# Reading a Nanobody Interface on Profilin

A tyrosine ends the chain of this profilin from Boletales, its ring lying in a site shared with the N-terminal and C-terminal helices. The binder is a 124-residue nanobody. Every structure here, and every verdict on whether binding rises, falls or holds steady, is computed rather than measured.

Target sequence: MSWQVYVDSNLVGTGKVARAAILGQKGGVWAASAGFTLTPEEQKAITAAFGNLGATQASGVRLAGQKFFVTRTDEVDSVIHGRKQNDGCTIVKTKQAILVTEYDAPTQAQESFTVVDGLAKYLRSVGY

Starting nanobody: DVQLVESGGGLVQPGGSLRLSCAYSGSISSIIVMDWYRQAPGKERELVAGIISIGPNYADSTNYADSVKGRFTISRDSAKNTVYLQMNSLKPEDTAVYYCNAPIFEGGGTKHYWGQGTQVTVSS

In silico complex, binder last:
């Protein structure tokens, strides 16, 4: 089984996601796009972020050394939306995984979210 | 392109056992879930059991329909690209065509790949 296919084909390969990683909620990077390296500190912070979305919105998130302002959180669907100038990130928690994604201009936040949300819904439907 | 082939069905008396196999081939790197379904004549297809890859360093997770819990066991042999359904203590109500299924994320949604099915008949 290869989780890398979801990163390469279903996220980055759509053209709506510039970089992506799939993390296990109990630790570990299951897959990541080339050059998208999250530090252990960043991985831990991302996992913890869903436990206090208010604090996360106040502090922002750091991905691969880049700081994003958190513009919106969704507790029901477990989503964190971030911005860095005209670029952004979409972070989605499922049952067992966390999808960590970034998009670059001119891709819009909503069109990138639609792609990430589609994969998240699939993973939840099959127990991930 | 994913292909699934079931085998191991047959006629068995109540209380007996059968082991079904689902061999999978093709683009198998995108398969993280394998499910067994069954369909009795005139009934809707129902989920029986599923086996799910959690992640690279974790044991597979399994789930069962209430009607088969304690009697059926799903397992996987990744070296043989095969999923098994061990069926014990079979009852007449287990009579159905059994299908294996792989739900795969394609084209922005879920695509289900199905085998052709194998008949299980439980009768005296």
């Amino acid at each position: 089984m290869s989780w890398q296919v979801y990163v390469d084909s279903n996220l980055v390969g759509t053209g709506k996601v510039a970089r992506a990683a799939i993390l296990g909620q109990k630790g570990g990077v299951w897959a990541a796009s080339a050059g998208f390296t999250l530090t252990p500190e960043e991985q831990k912070a991302i996992t913890a972020a869903f436990g206090n979305l208010g604090a996360t919105q106040a502090s922002g998130v750091r991905l691969a050394g880049q700081k994003f302002f958190v513009t919106r959180t969704d507790e029901v669907d477990s989503v964190i939306h971030g911005r860095k100038q005209n670029d952004g990130c979409t972070i989605v928690k499922t049952k067992q995984a966390i999808l960590v994604t970034e998009y670059d201009a001119p891709t819009q936040a909503q069109e990138s979210f639609t792609v990430v949300d589609g994969l998240a819904k699939y993973l939840r439907s099959v127990g991930y | 392109d994913v292909q699934l082939v079931e085998s191991g069905g047959g006629l068995v008396q109540p209380g007996g056992s059968l082991r079904l196999s689902c061999a999978y081939s093709g683009s198998i790197s995108s398969i993280i879930v394998m499910d067994w379904y069954r369909q009795a004549p005139g009934k809707e297809r129902e989920l029986v059991a599923g086996i799910i890859s959690i992640g690279p360093n974790y044991a597979d997770s399994t789930n069962y329909a209430d009607s088969v819990k304690g009697r059926f066991t799903i397992s996987r042999d990744s070296a043989k690209n095969t999923v098994y359904l061990q069926m014990n203590s079979l009852k007449p109500e287990d009579t159905a065509v059994y299908y294996c299924n792989a739900p795969i994320f394609e084209g922005g949604g879920t695509k289900h790949y199905w085998g052709q099915g194998t008949q299980v008949t439980v009768s005296s």

Numbering is sequential along each chain, not by an antibody scheme. Residues belong to the binder unless marked as the target's.

## 1. Ile32Leu

Problem: Is the Ile32Leu variant, in CDR1, predicted to bind worse than the starting design?

Solution: No, it is better, and becomes the running best. The starting design cannot be placed reliably, whereas Leu32 settles against target Trp3, Tyr6 and Tyr128. Branching farther from the backbone may let leucine fit among these rings.

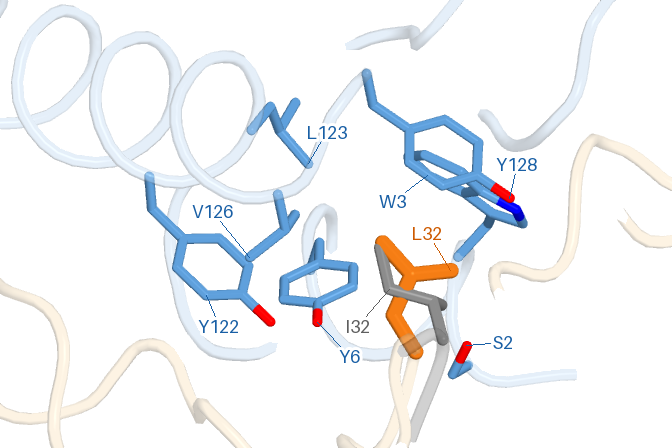
Ile32Leu near target Trp3, Tyr6 and Tyr128, with the old side chain gray, the new one orange and target residues blue. Throughout, dashed lines are the polar contacts of just the one model drawn; the description keeps to bonds found in a majority of the models.

## 2. Ser30Tyr

Problem: Would you keep the CDR1 variant Ser30Tyr or drop it?

Solution: Drop it; predicted binding suffers. Ser30 makes a backbone hydrogen bond to target Tyr6. Tyrosine instead rests against target Met1, Ser2, Trp3 and Tyr6, which apparently does not repay the lost bond.

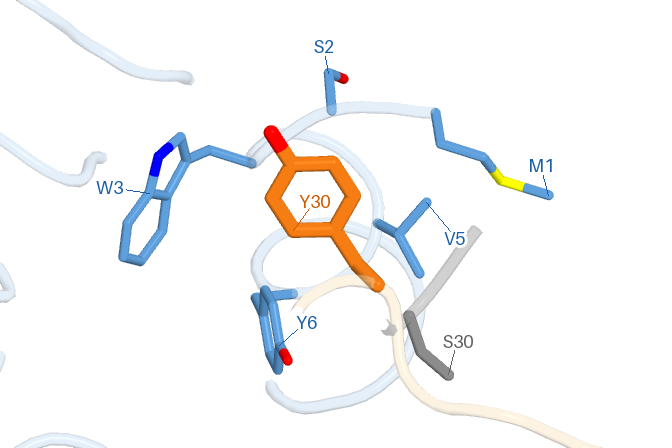
Ser30Tyr beside target Met1, Ser2, Trp3 and Tyr6.

## 3. Ile54Gln

Problem: Does Ile54Gln, in CDR2, improve predicted binding?

Solution: No; it is neither better nor worse, and Ile54 stays. Glutamine exchanges packing against target Gln96 and Tyr128 for a hydrogen bond to that same Gln96, seemingly an even trade. The backbone bond to target Tyr128 survives.

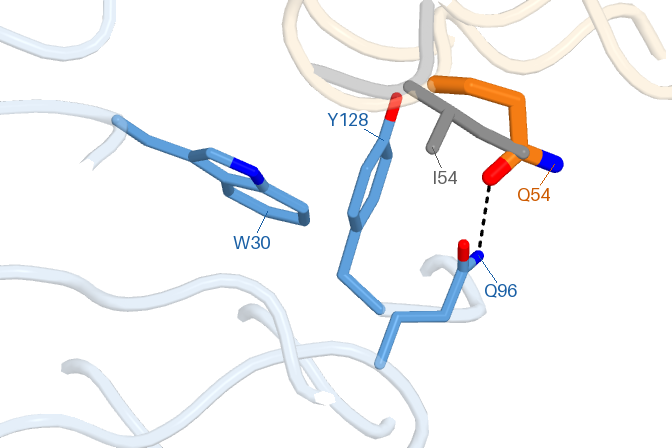
Ile54Gln with target Trp30, Gln96 and Tyr128.

## 4. Leu32Tyr

Problem: How does the Leu32Tyr variant bind in the model, compared with the running best?

Solution: Far more weakly, so Leu32 stays. Leucine nestles among target Trp3, Tyr6 and Tyr128, but with tyrosine the binder's position becomes uncertain. A rigid, hydroxyl-tipped ring is probably too large for this space.

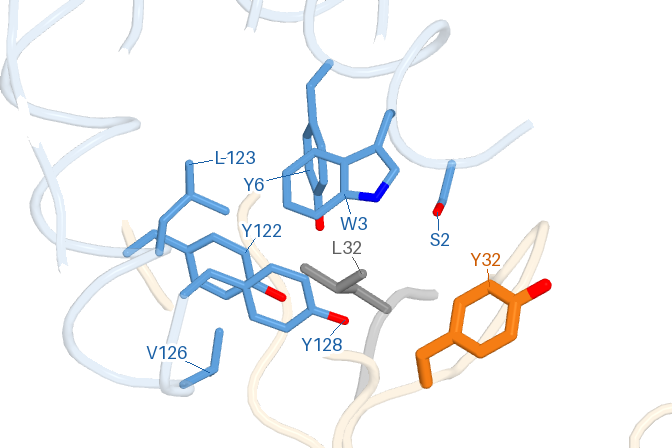
Leu32Tyr among target Trp3, Tyr6, Tyr122 and Tyr128.

## 5. Pro103Asn

Problem: What's the binding verdict on Pro103Asn, in CDR3?

Solution: Unfavorable: much weaker predicted binding, so it is discarded. Pro103 lies against target Val126 and hydrogen-bonds through its backbone to target Tyr122. Asparagine yields no dependable arrangement, perhaps because it lacks proline's nonpolar ring and backbone restraint.

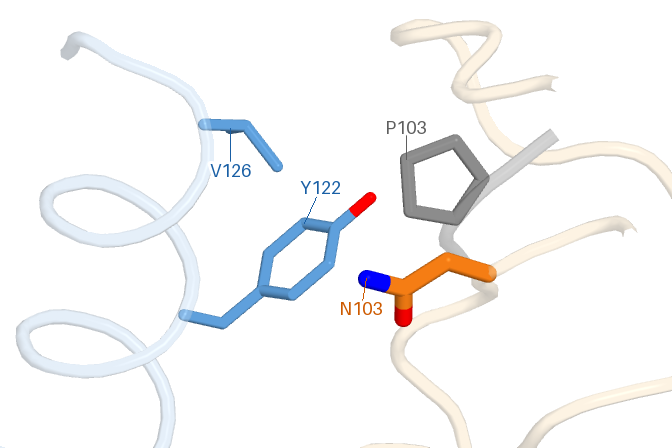
Pro103Asn near target Tyr122 and Val126.

## 6. Pro103Lys

Problem: In the model, does Pro103Lys tighten or loosen the complex?

Solution: It loosens the complex, and Pro103 stays. Proline's contacts with target Tyr122 and Val126 again give way to an uncertain placement. A flexible, charged chain seems a poor substitute for the compact ring.

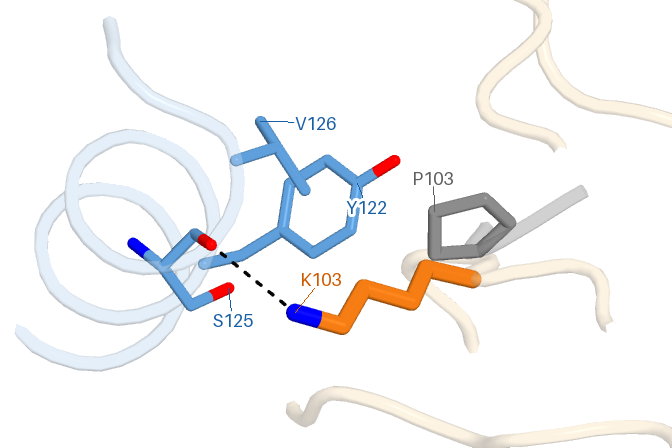
Pro103Lys near target Tyr122, Ser125 and Val126.

## 7. Ile52Pro and Ile54Gly

Problem: Is the CDR2 variant with Ile52Pro and Ile54Gly predicted to bind worse than the running best?

Solution: No, it is better, and both mutations carry forward. Pro52 leans on target Tyr128 as isoleucine did. Gly54 gives up contacts with target Gln96 and Tyr128 and only grazes target Met1.

The loop rearranges: Ser53 swaps its backbone bond to target Tyr128 for contact with target Met1, Asn57 replaces Pro56 against target Trp30, and Tyr58 reaches target Trp3. The new shape may explain the gain, but neither mutation can be credited alone.

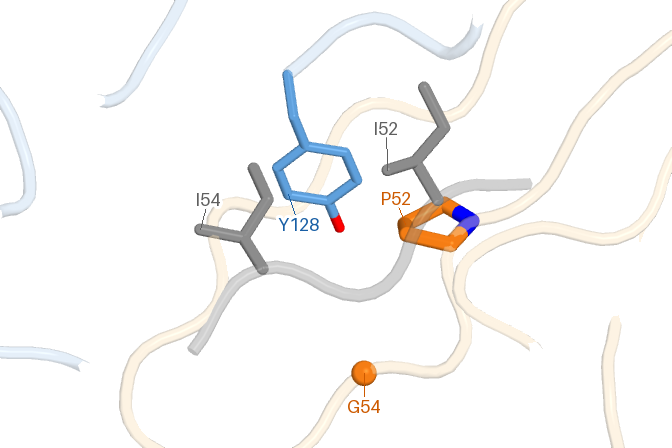
Ile52Pro and Ile54Gly near target Tyr128, with the old binder laid onto the new pose.

## 8. Gly55Pro

Problem: Would you keep the CDR2 variant Gly55Pro or drop it?

Solution: Keep it; predicted binding improves. Gly55 has no lasting contact, and proline merely brushes target Trp3, so the benefit may come from stiffening the loop. Leu32 gains target Val126, and Tyr58 moves from target Trp3 to Gly24 and Lys26. Ser53 and Asn57 lose their new contacts.

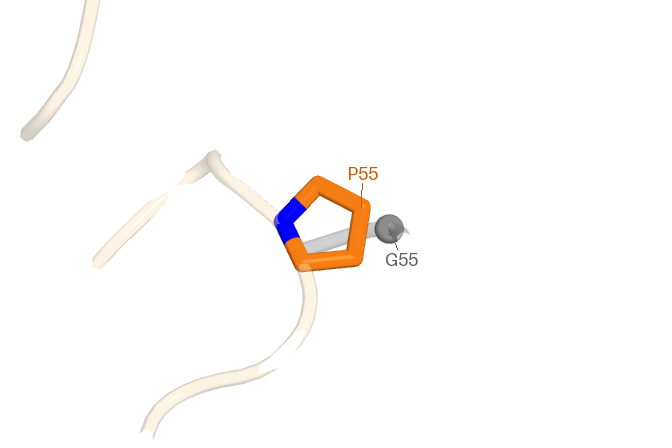
Gly55Pro, with no target residue close enough to be drawn.

## 9. Ile104Val

Problem: Does Ile104Val, in CDR3, improve predicted binding?

Solution: No; it is about the same, and Ile104 stays. Both side chains only skim target Tyr122, so one carbon fewer plausibly matters little. Tyr58 loses hydrogen bonds to target Gly27, Trp30 and Gln96, without evident cost.

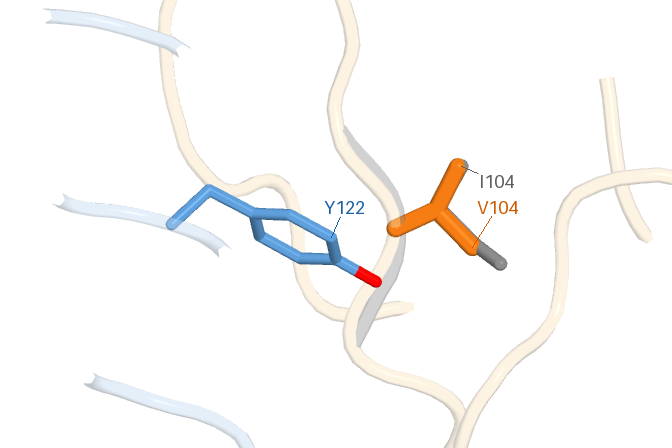
Ile104Val beside target Tyr122.

## 10. Ile28Thr and Ser30Tyr

Problem: How does the CDR1 variant with Ile28Thr and Ser30Tyr bind in the model, compared with the running best?

Solution: More tightly, and both mutations are kept. Position 28 has only glancing contact with target Met1, before and after. This time Tyr30 retains the backbone bond to target Tyr6, lies against target Val5 and hydrogen-bonds to target Ser9. Leu32 loses target Tyr6, and Tyr58 loses target Gly24 and Gly27.

Ser30Tyr was unfavorable earlier, so Thr28 or the remodelled CDR2 may let the ring sit differently. This variant cannot separate those effects.

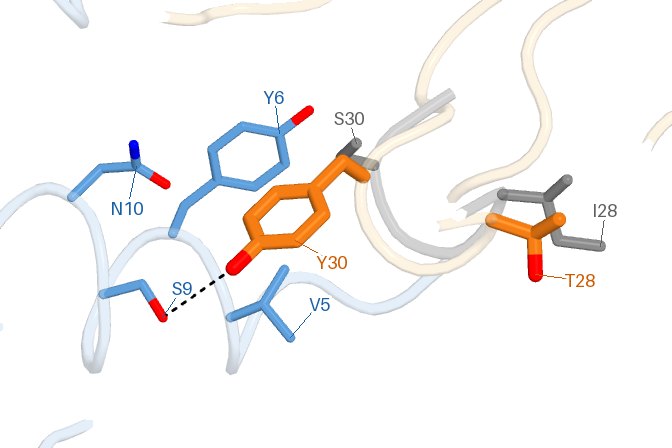
Ile28Thr and Ser30Tyr with target Val5, Tyr6, Ser9 and Asn10.

## 11. Pro56Gly

Problem: What's the binding verdict on Pro56Gly, in CDR2?

Solution: Unfavorable: weaker predicted binding, so Pro56 stays. In the running best, proline sits against target Trp30, while glycine only grazes target Trp30 and Gln96. Lost ring packing and a floppier loop are likely costs. Leu32 regains target Tyr6, but Tyr30 loses its bond to target Ser9.

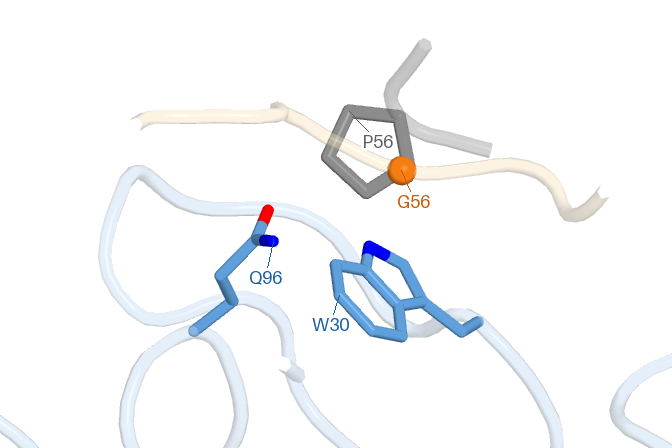
Pro56Gly near target Trp30 and Gln96.

## 12. Pro55Gly and Ile104Val

Problem: In the model, does combining Pro55Gly with Ile104Val tighten or loosen the complex?

Solution: It loosens the complex; neither is kept. Pro55 by now makes a backbone hydrogen bond to target Trp3, whereas glycine just brushes target Met1 and Trp3. Pro52 also leaves target Tyr128, though Leu32 regains target Tyr6. Position 104 still skims target Tyr122. Since Ile104Val alone was neutral earlier, losing proline is the likelier cause.

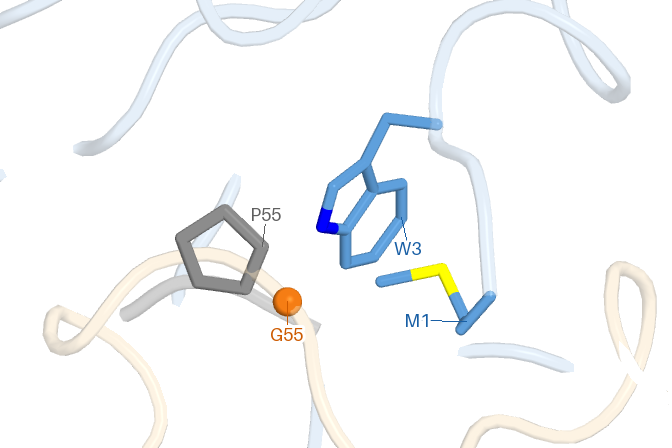
Pro55Gly near target Met1 and Trp3.

## 13. Gly54Ile and Thr110Ile

Problem: Is the variant with Gly54Ile in CDR2 and Thr110Ile in CDR3 predicted to bind worse than the running best?

Solution: Yes, it is worse, and both are dropped. Gly54 now has a backbone bond to target Tyr128, which isoleucine replaces with packing against target Met1, Trp3 and Tyr128. Position 110 contacts target Tyr122 either way. Leu32 gains target Tyr6 and Tyr122, but Ser29 loses its backbone pairing with target Ser2. The lost bonds may outweigh the packing, though neither mutation is isolated.

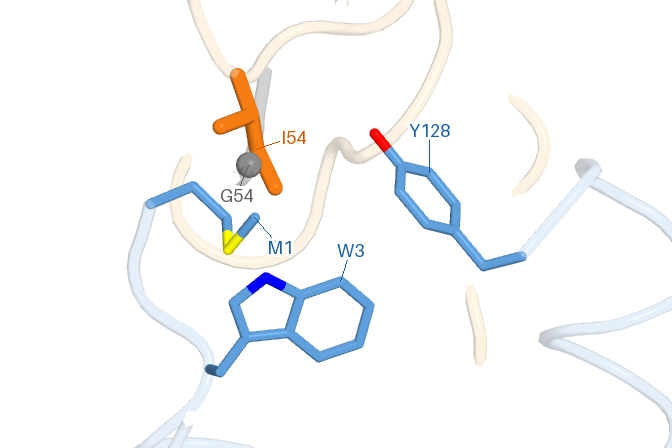
Gly54Ile with target Met1, Trp3 and Tyr128.

## 14. Pro103Lys

Problem: On the current running best, would you keep Pro103Lys or drop it?

Solution: Drop it; predicted binding suffers greatly. Lysine preserves proline's backbone bond to target Tyr122 and contact with target Val126. Tyr30 loses its bond to target Ser9, while Leu32 gains target Tyr6 and Tyr122. These shifts hardly explain so large a decline; proline's rigidity may be what matters.

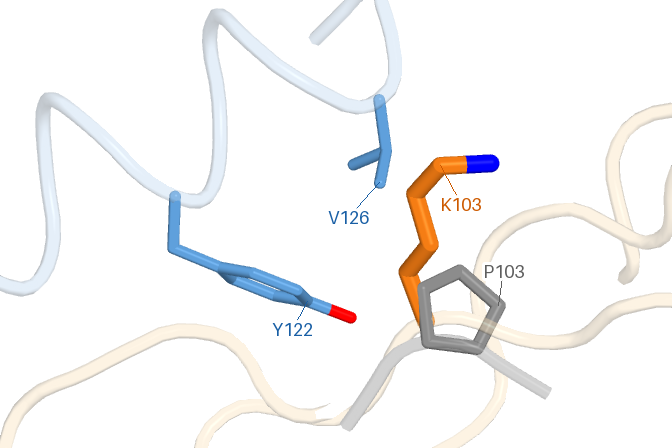
Pro103Lys beside target Tyr122 and Val126.

## 15. Gly54Leu

Problem: Does Gly54Leu improve predicted binding?

Solution: No, it is a regression, and Gly54 stays. Leucine keeps the backbone bond to target Tyr128 and adds packing against target Met1, Ser2 and Trp3. However, Ser29 again loses target Ser2, and Leu32 trades target Met1 for Tyr6. In this loop conformation, bulk at 54 seems to disturb CDR1's hold on the target's N-terminus.

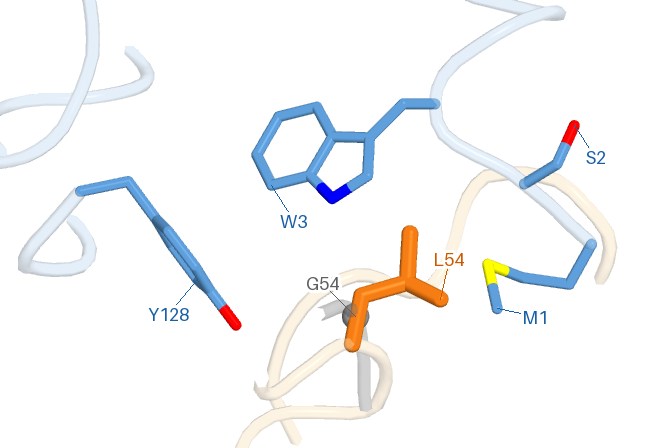
Gly54Leu with target Met1, Ser2, Trp3 and Tyr128.

## The final design

The best design overall is variant 10, carrying Ile28Thr, Ser30Tyr, Ile32Leu, Ile52Pro, Ile54Gly and Gly55Pro. It is predicted to bind far better than the start, with a confidently modelled interface.

Final sequence: DVQLVESGGGLVQPGGSLRLSCAYSGSTSYILVMDWYRQAPGKERELVAGIPSGPPNYADSTNYADSVKGRFTISRDSAKNTVYLQMNSLKPEDTAVYYCNAPIFEGGGTKHYWGQGTQVTVSS

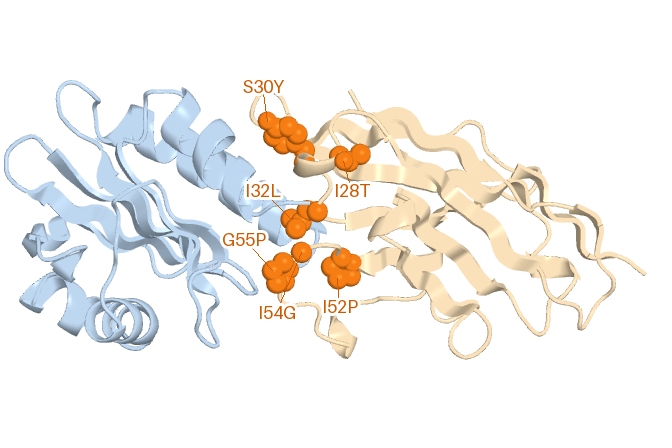
The whole final complex, with the target pale blue, the binder pale orange and side chains that differ from the start as orange spheres.

## What this target wants

The predictions favor compact nonpolar side chains around the target's terminal Tyr128: Leu32, Val33 and Pro52. Leu32 also meets target Met1 and Trp3. Along the target's N-terminal end, they favor backbone bonds from Ser29 and Tyr30, with tyrosine also reaching target Ser9, a benefit that depends on context.

In CDR2, they favor glycine at 54, bonded through its backbone to target Tyr128, then prolines at 55 and 56 facing target Trp3 and Trp30. Tyr58 rests on target Lys26 and Gln96.

In CDR3, they favor proline at 103 against target Tyr122 and Val126. Phe105, never varied, covers target Asn10, Gly118, Leu119 and Tyr122, and Thr110 also meets that tyrosine.

The predictions argue against tyrosine at 32, asparagine or lysine at 103, glycine at 55 or 56, and bulky hydrophobes at 54 once CDR2 is reshaped. Added packing alone does not ensure better predicted binding, especially when a backbone hydrogen bond is lost.